Designing a nanobody against a sigma factor

The binder in this study covered a helical surface on an RNA polymerase sigma factor of the Sigma-70 family, from Micromonosporaceae, where small hydrophobic side chains lie among charged ones. The binder was a 126-residue nanobody, numbered sequentially rather than by an antibody scheme. Every structure and binding effect described here was computed, and none was measured.

Target sequence, possibly a single domain: MVTADAADPHSRPRFEEQQALTDLLAGLSDERREAFVVTQVLGLSYAEAAEVCECPVGTIRSRVARAREDLVTAMSHPAARVS

Starting nanobody: QVQLVESGGGLVQAGDSLRLSCAASGRTSSIQAVAWFRQAPGKEREFVAAIRLSSGSTYYADSVRGRFTISKDNAKNTVNLRMNSLKSEDTAIYYCAASFLRSRLLVRAERAYQYWGQGTQVTVSS

A model of the two together, with the target as the first chain:
């Protein structure tokens, strides 16, 4: 069997994981989702992400931080009774 | 959740034309770009064409430039790929993909696309 017939199996497990992550990200604002994906999934630096997203680096940093907070909230039951 | 469904694939002879369509449903308001990728037997999936929905800007792989045209049909809410002057080398499974990323710099990158259709087979016989 010629190995050229096979898809790259090392890339394909991320397909199922990306689909699950994409579903979790669906509740984020467009800006937070974009900033999170380009930095945390695609591996761009914050400077590169700022160029890609056409916004300041500090904005990328804050959007990523907010996206993480939103994901933690979405993945856990809100602590509505905590004061 | 966005669902993409491709249609229009089939068996044609070299020199023929085909039109592929990609219909999107679900939470489509976040989609910024739609692209076609293709995978021939034994090869890696490769970029074919993309359109940024807000600007209408289009992008093509060198191997298809001048022969393929990507366009948006707002009335039908579809993105179409018109493929002219087909060659046997165009034989592949064609995938529609959608991205919520706004970047012009990532439009050709497979990893920039979060939603994928099931693919439609295009076979070009000599």
């Amino acid at each position: 069997m010629v190995t050229a017939d096979a898809a790259d199996p090392h890339s394909r497990p991320r397909f199922e994981e990306q689909q699950a992550l994409t579903d979790l990200l669906a509740g984020l604002s467009d800006e937070r989702r974009e900033a999170f994906v380009v930095t945390q999934v695609l591996g761009l630096s914050y400077a590169e992400a700022a160029e890609v997203c056409e916004c300041p680096v500090g904005t990328i940093r804050s959007r990523v931080a907010r996206a993480r907070e939103d994901l933690v909230t979405a993945m856990s039951h809100p602590a509505a009774r905590v004061s | 959740q966005v669902q993409l469904v491709e249609s229009g694939g089939g068996l044609v002879q070299a020199g023929d034309s085909l039109r592929l369509s990609c219909a999107a449903s679900g939470r489509t308001s976040s989609i910024q770009a739609v692209a076609w990728f293709r995978q021939a037997p034994g090869k890696e999936r490769e970029f074919v064409a993309a359109i940024r929905l807000s600007s209408g800007s289009t992008y093509y792989a060198d191997s298809v430039r001048g022969r393929f045209t990507i366009s948006k049909d707002n009335a039908k809410n579809t993105v179409n790929l018109r493929m002219n002057s087909l060659k046997s080398e165009d034989t592949a499974i064609y995938y529609c993909a959608a991205s919520f990323l706004r970047s012009r710099l990532l439009v050709r990158a497979e990893r920039a696309y979060q939603y994928w259709g099931q693919g439609t087979q295009v076979t070009v016989s000599s």

Most of the starting contacts came from the nanobody's CDR3 loop, which reached from the target's T22 across E34 and V37 to V52. Each design was built on the best one so far, called the reference, and compared with it.

The first design made the substitution L101Q in CDR3, where leucine lay against the target's E34, V37 and V38. It ranked far worse, with no reliable binding pose. A polar amide was probably a poor replacement for a hydrocarbon side chain facing valines.

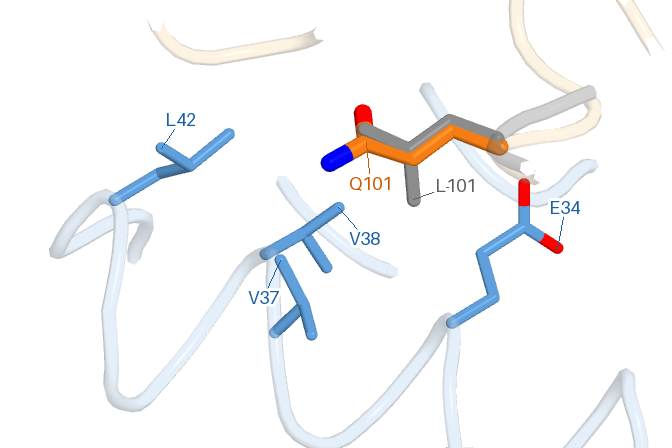
L101Q laid onto the earlier pose near E34, V37, V38 and L42, with the old side chain gray, the new one orange and target residues blue. Dashes in these pictures mark polar contacts in a single prediction; the text follows the consensus of the predictions, so the two can differ.

Next, L101H came with R102N. The neighboring R102 had formed a salt bridge and a backbone hydrogen bond with the target's E34, while sitting near the like-charged R63. The pair was predicted to diminish binding sharply, and no dependable pose emerged. Lost hydrophobic contact, lost charge pairing or both could have been responsible.

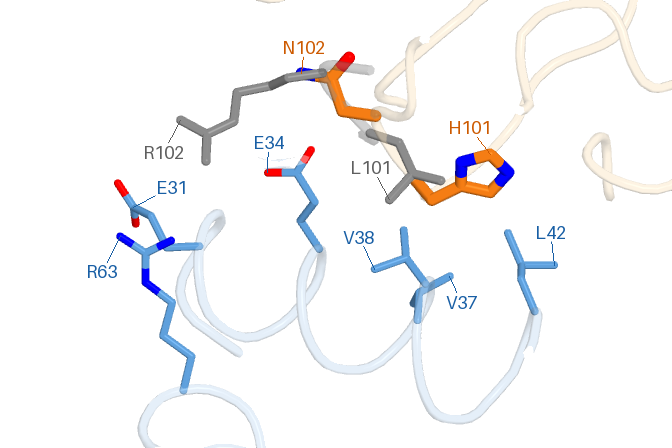
L101H and R102N near the target's E31, E34, V37, V38 and R63.

L101I was then combined with R111L, replacing a CDR3 arginine that grazed the target's L42. This design ranked much worse and could not be placed with confidence. Isoleucine is hydrophobic but branches closer to the backbone than leucine, which may have mattered, as may the loss of the arginine.

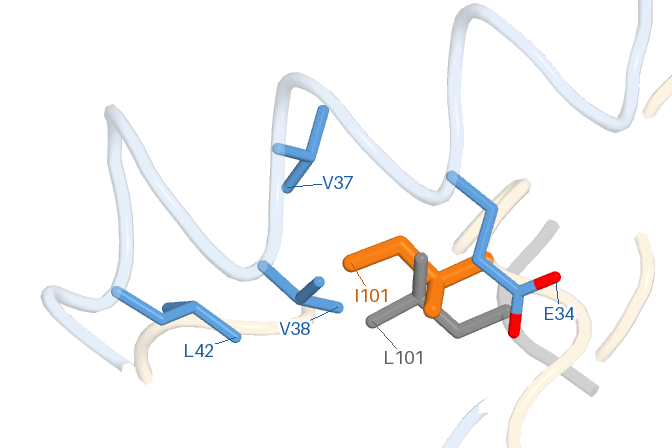
L101I beside the target's E34, V37, V38 and L42.

A109L enlarged a CDR3 alanine that had no steady contact with the target. The substitution was expected to help, and this design became the reference. L109 only brushed the target's L42, but the binder's R111 gained a hydrogen bond to the L42 backbone, so the benefit may have been indirect.

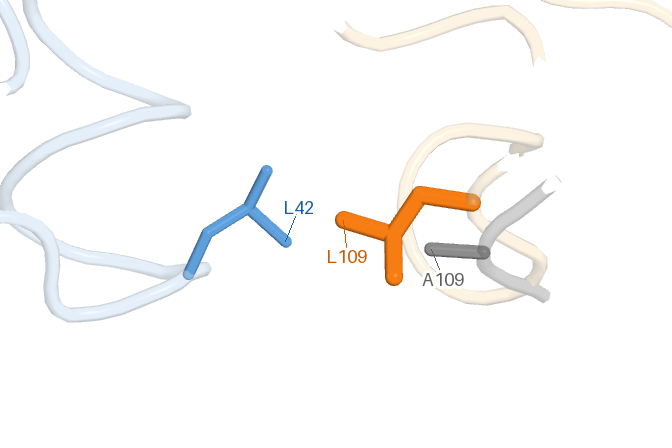
A109L near the target's L42.

R111H and Y115F followed, both in CDR3. R111 now rested against the target's L42 and hydrogen-bonded to the backbone of V41 and L42, while Y115 lay against T22. Together they were expected to hurt badly, and left no trustworthy pose. Histidine probably lacked arginine's reach, though the missing tyrosine hydroxyl could also have contributed.

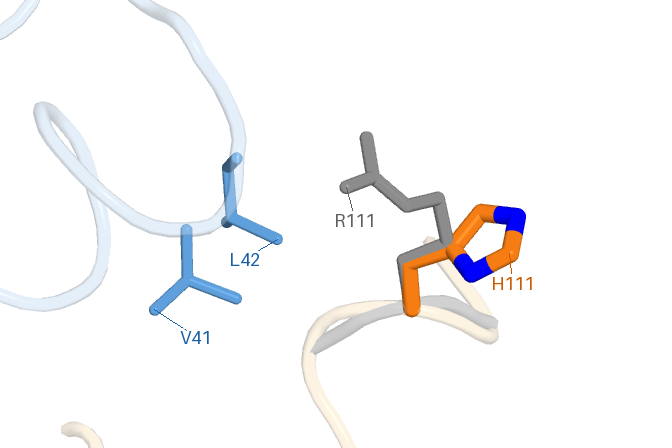
R111H laid onto the earlier pose near the target's V41 and L42.

L101F put an aromatic ring in place of the leucine touching the target's E34 and V37. It ranked far worse, with no convincing pose. With glutamine also unfavorable on its own, the site seemed to require leucine's size and shape as well as its hydrophobicity.

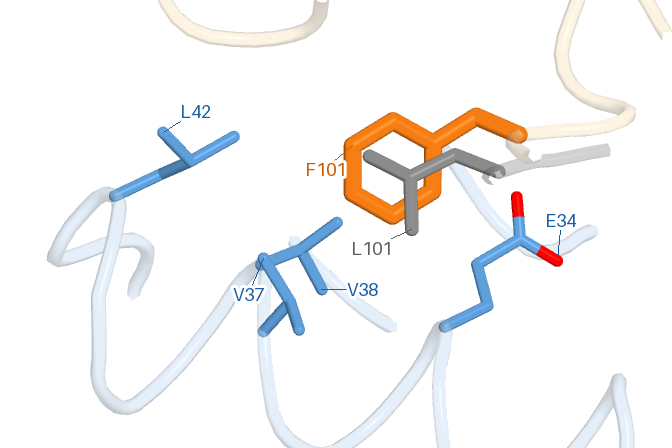
L101F near the target's E34, V37, V38 and L42.

R27G and S103G removed side chains from CDR1 and CDR3. R27 had hydrogen-bonded to the target's terminal S83, and S103 to the backbone of V52, with its own backbone bonded to E34. The prediction was for diminished binding. G27 had no steady contact and G103 kept only the E34 bond, so lost hydrogen bonds or looser loops may explain it.

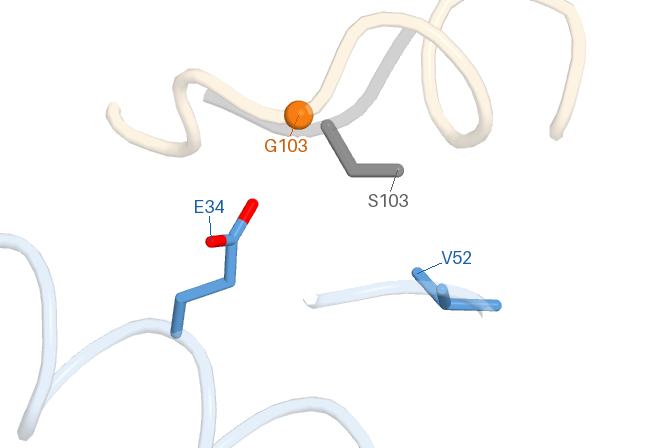
S103G beside the target's E34 and V52.

Q114L replaced a CDR3 glutamine that sat against the target's T22. The design ranked worse. Leucine left T22 and made only glancing contact with V37, apparently too little to compensate.

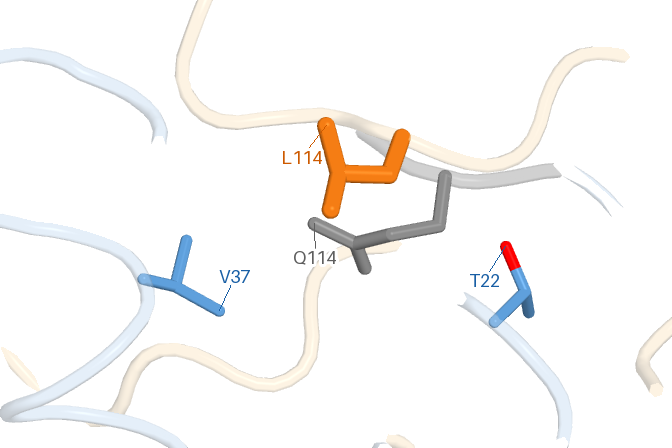
Q114L with the target's T22 and V37.

S30N altered a CDR1 serine lightly touching the target's A26 and R33, and L106I altered a CDR3 leucine resting on V52. This combination was expected to hurt. N30 hydrogen-bonded to the A26 backbone and I106 still met V52, but the pose shifted, perhaps to a poorer overall fit.

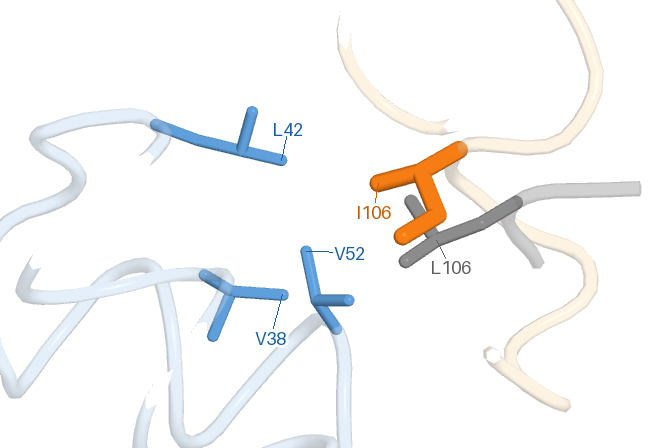
L106I near the target's V38, L42 and V52.

F100Q was paired with L106V, another change to the leucine on V52. In CDR3, F100 had nestled against the target's L25, R33 and V37, with its backbone hydrogen-bonded to R33. The result ranked worse and had no reliable pose. Both substitutions removed hydrophobic surface, so either could have been the cause.

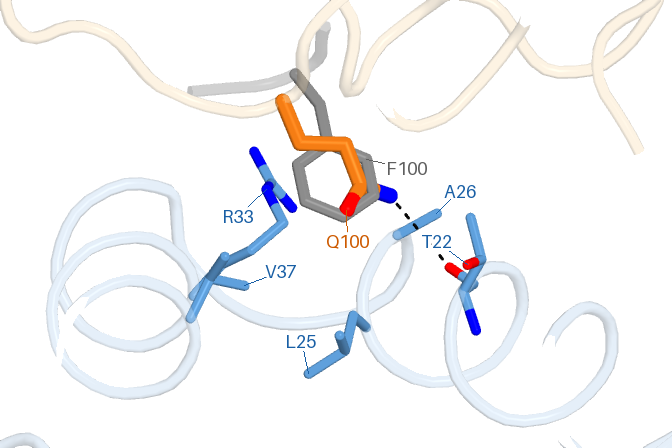
F100Q among the target's T22, L25, A26, R33 and V37.

R111L and Y115L placed leucines where the binder had met the target's V41, L42 and T22. Predicted binding diminished greatly, and the pose was uncertain. A leucine side chain cannot donate the hydrogen bonds that R111 made, a likely cost, although the tyrosine ring was removed too.

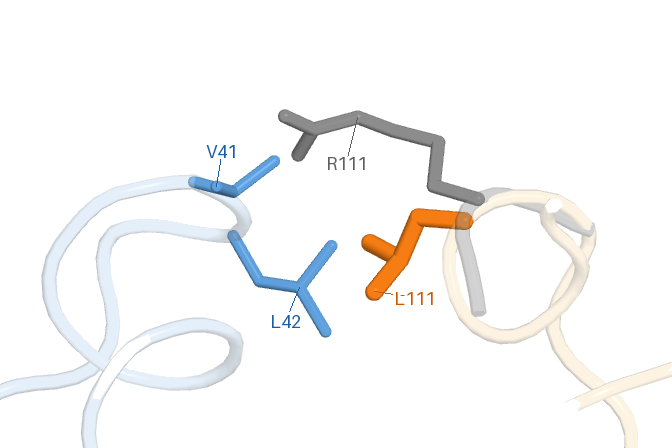
R111L laid onto the earlier pose near the target's V41 and L42.

F100W enlarged the ring lying against the target's L25, R33 and V37, while R104K changed a CDR3 arginine salt-bridged to E54. The design ranked worse, without a dependable pose. Both kept their chemical class, suggesting that tryptophan's bulk or lysine's different geometry was a problem.

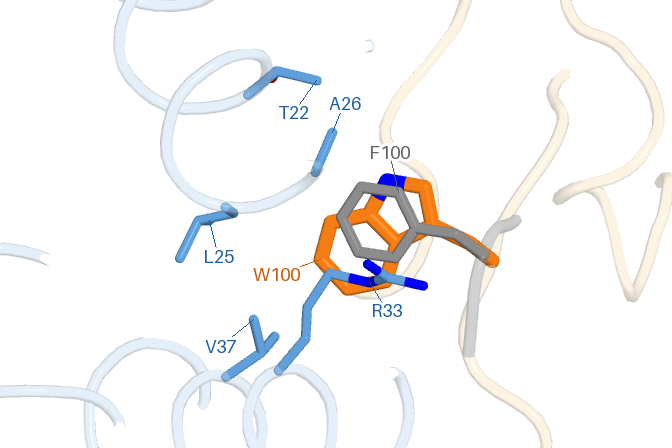
F100W among the target's T22, L25, A26, R33 and V37.

L106I was then tried alone at the contact with the target's V52. It was predicted to diminish binding. Isoleucine still touched V52, so the contacts did not explain the drop, but this substitution was evidently unfavorable even without S30N.

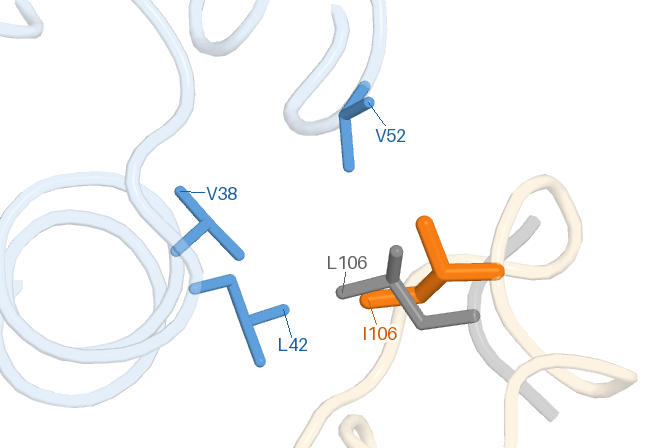
L106I on its own, near the target's V38, L42 and V52.

S103Y and Y115R replaced the serine bonded to the target's E34 and V52 and the tyrosine against T22. They were expected to hurt severely, and no credible pose was found. A rigid ring may have crowded position 103, or a charge may have suited the T22 contact poorly.

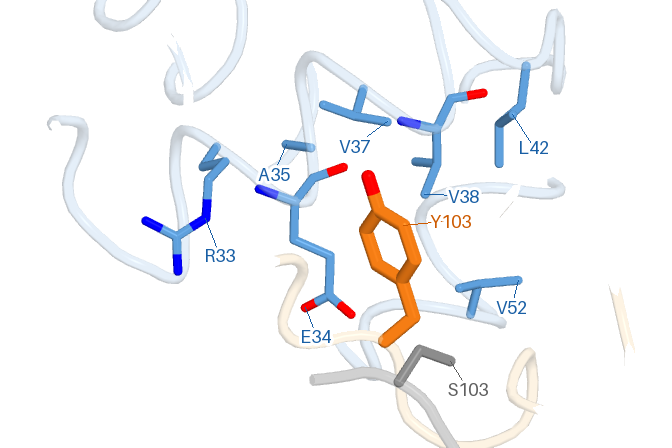
S103Y laid onto the earlier pose near the target's E34, V37, V38 and V52.

R104M removed the charge paired with the target's E54, and L106Q made the leucine on V52 polar. This design ranked far worse and lacked a reliable pose. Each substitution gave up chemistry that matched its partner, so both may have contributed.

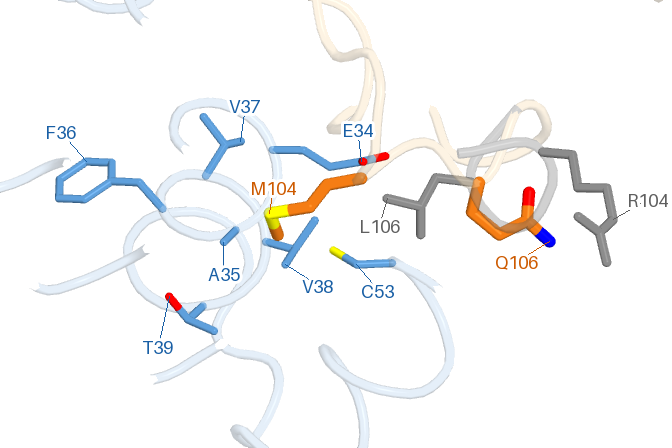
R104M and L106Q laid onto the earlier pose near the target's E34, V38 and C53.

In CDR1, S30M and Q32K changed residues with only faint contacts, S30 to the target's A26 and R33, and Q32 to D30. The pair was predicted to boost binding and was carried into the new reference. M30 settled against A26, and K32 formed a salt bridge with D30. Either firmer contact could have supplied the gain.

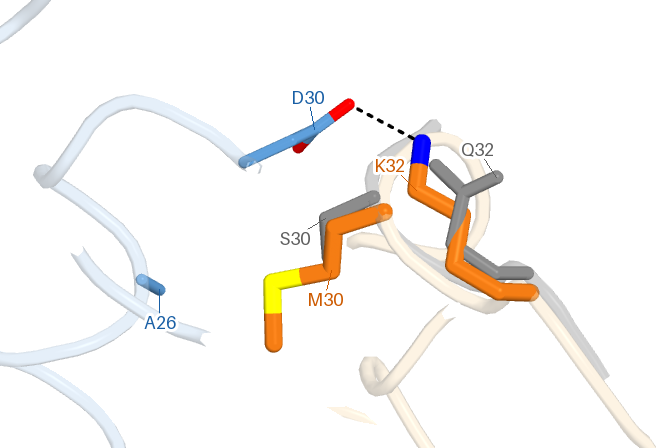
S30M and Q32K with the target's A26 and D30.

M30S then restored serine where methionine had met the target's A26, while S103Q lengthened the residue bonded to E34 and the V52 backbone. The design ranked better and became the reference. S30 only skimmed A26, but Q103 hydrogen-bonded to E34 and lay against E34, V52 and C53.

Elsewhere in the binder, F100 gained contact with the target's A26 and a backbone bond to R33. R102 lost its backbone bond to E34 and its close contact with E31, but escaped the like-charged R63. Glutamine's flexible reach plausibly helped, although it was not tested alone.

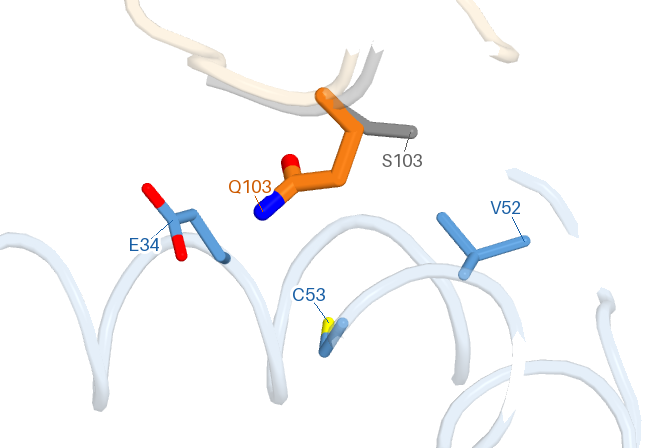
S103Q with the target's E34, V52 and C53.

L109T and R111Y changed the leucine brushing the target's L42 and the arginine bonded to the V41 and L42 backbone. The ranking was far worse. T109 had no steady contact and Y111 merely grazed L42. The binder's R27 gained contact with A26, while Q103 lost its packing against E34. Losing arginine's hydrogen bonds was a likely cause, consistent with the other replacements at 111.

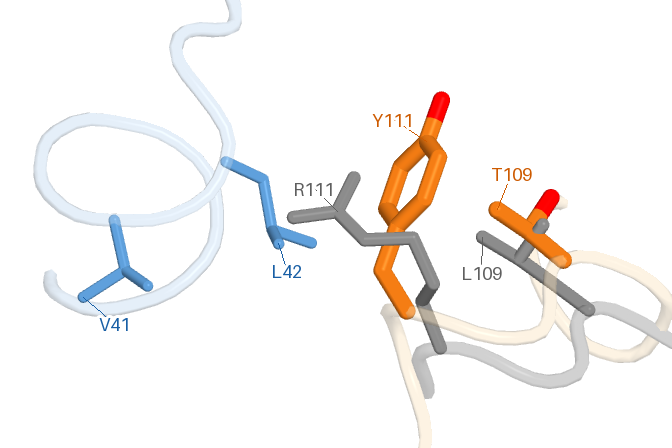
L109T and R111Y near the target's V41 and L42.

A112F enlarged another CDR3 alanine with no steady target contact. It was expected to hurt. The ring found no partner, and Q103 lost its side-chain hold on the target's E34 and C53. New backbone bonds from R102 and Q103 to E34, and an F100 contact with T22, apparently did not make up for this.

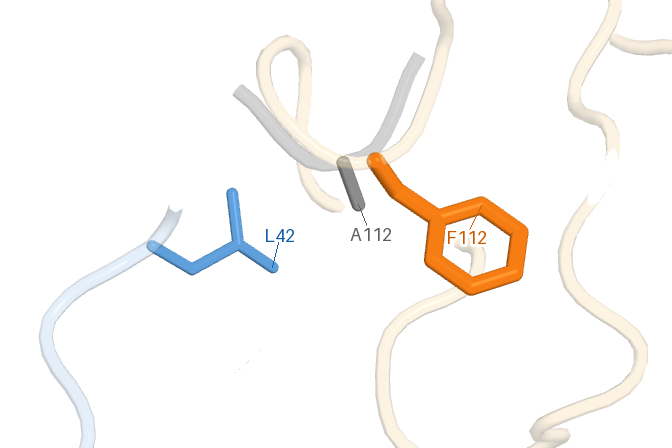
A112F near the target's L42.

The best design overall carried Q32K, S103Q and A109L. It ranked far better than the starting nanobody, and its predicted interface was moderately confident.

Final nanobody: QVQLVESGGGLVQAGDSLRLSCAASGRTSSIKAVAWFRQAPGKEREFVAAIRLSSGSTYYADSVRGRFTISKDNAKNTVNLRMNSLKSEDTAIYYCAASFLRQRLLVRLERAYQYWGQGTQVTVSS

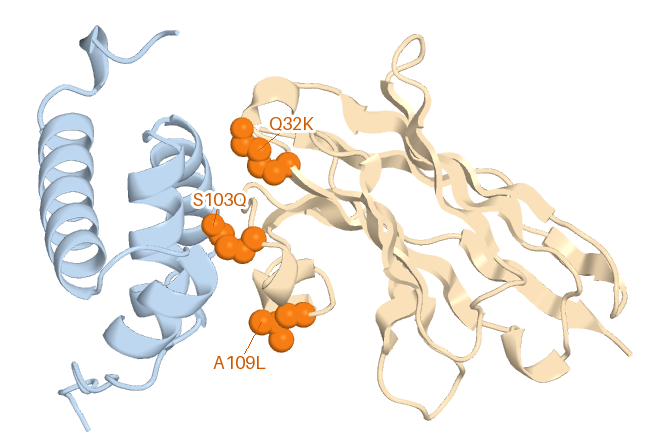
The final complex, with the target pale blue, the binder pale orange and side chains that differ from the start as orange spheres.

For this target, the predictions favored a hydrophobic CDR3 core of specific shapes: F100 against the target's L25, A26, R33 and V37, L101 against E34 and V37, and L105 and L106 against V52. Around it they favored charged and polar partners for the acidic residues, with K32 at D30, R102 at E31 and E34, and Q103 reaching from E34 to V52 and C53. At the edges, the favored design had R111 bonding to the V41 and L42 backbone, leucine at 109, and Q114 and Y115 against T22.

The predictions argued most clearly against a polar or aromatic residue at 101, isoleucine at 106, leucine at 114 and phenylalanine at 112. Every design that replaced F100, R104, R111 or Y115 also ranked worse, though always alongside another substitution. Added hydrophobic bulk was no dependable route to better predicted binding, and keeping the existing shapes and hydrogen bonds looked the safer choice.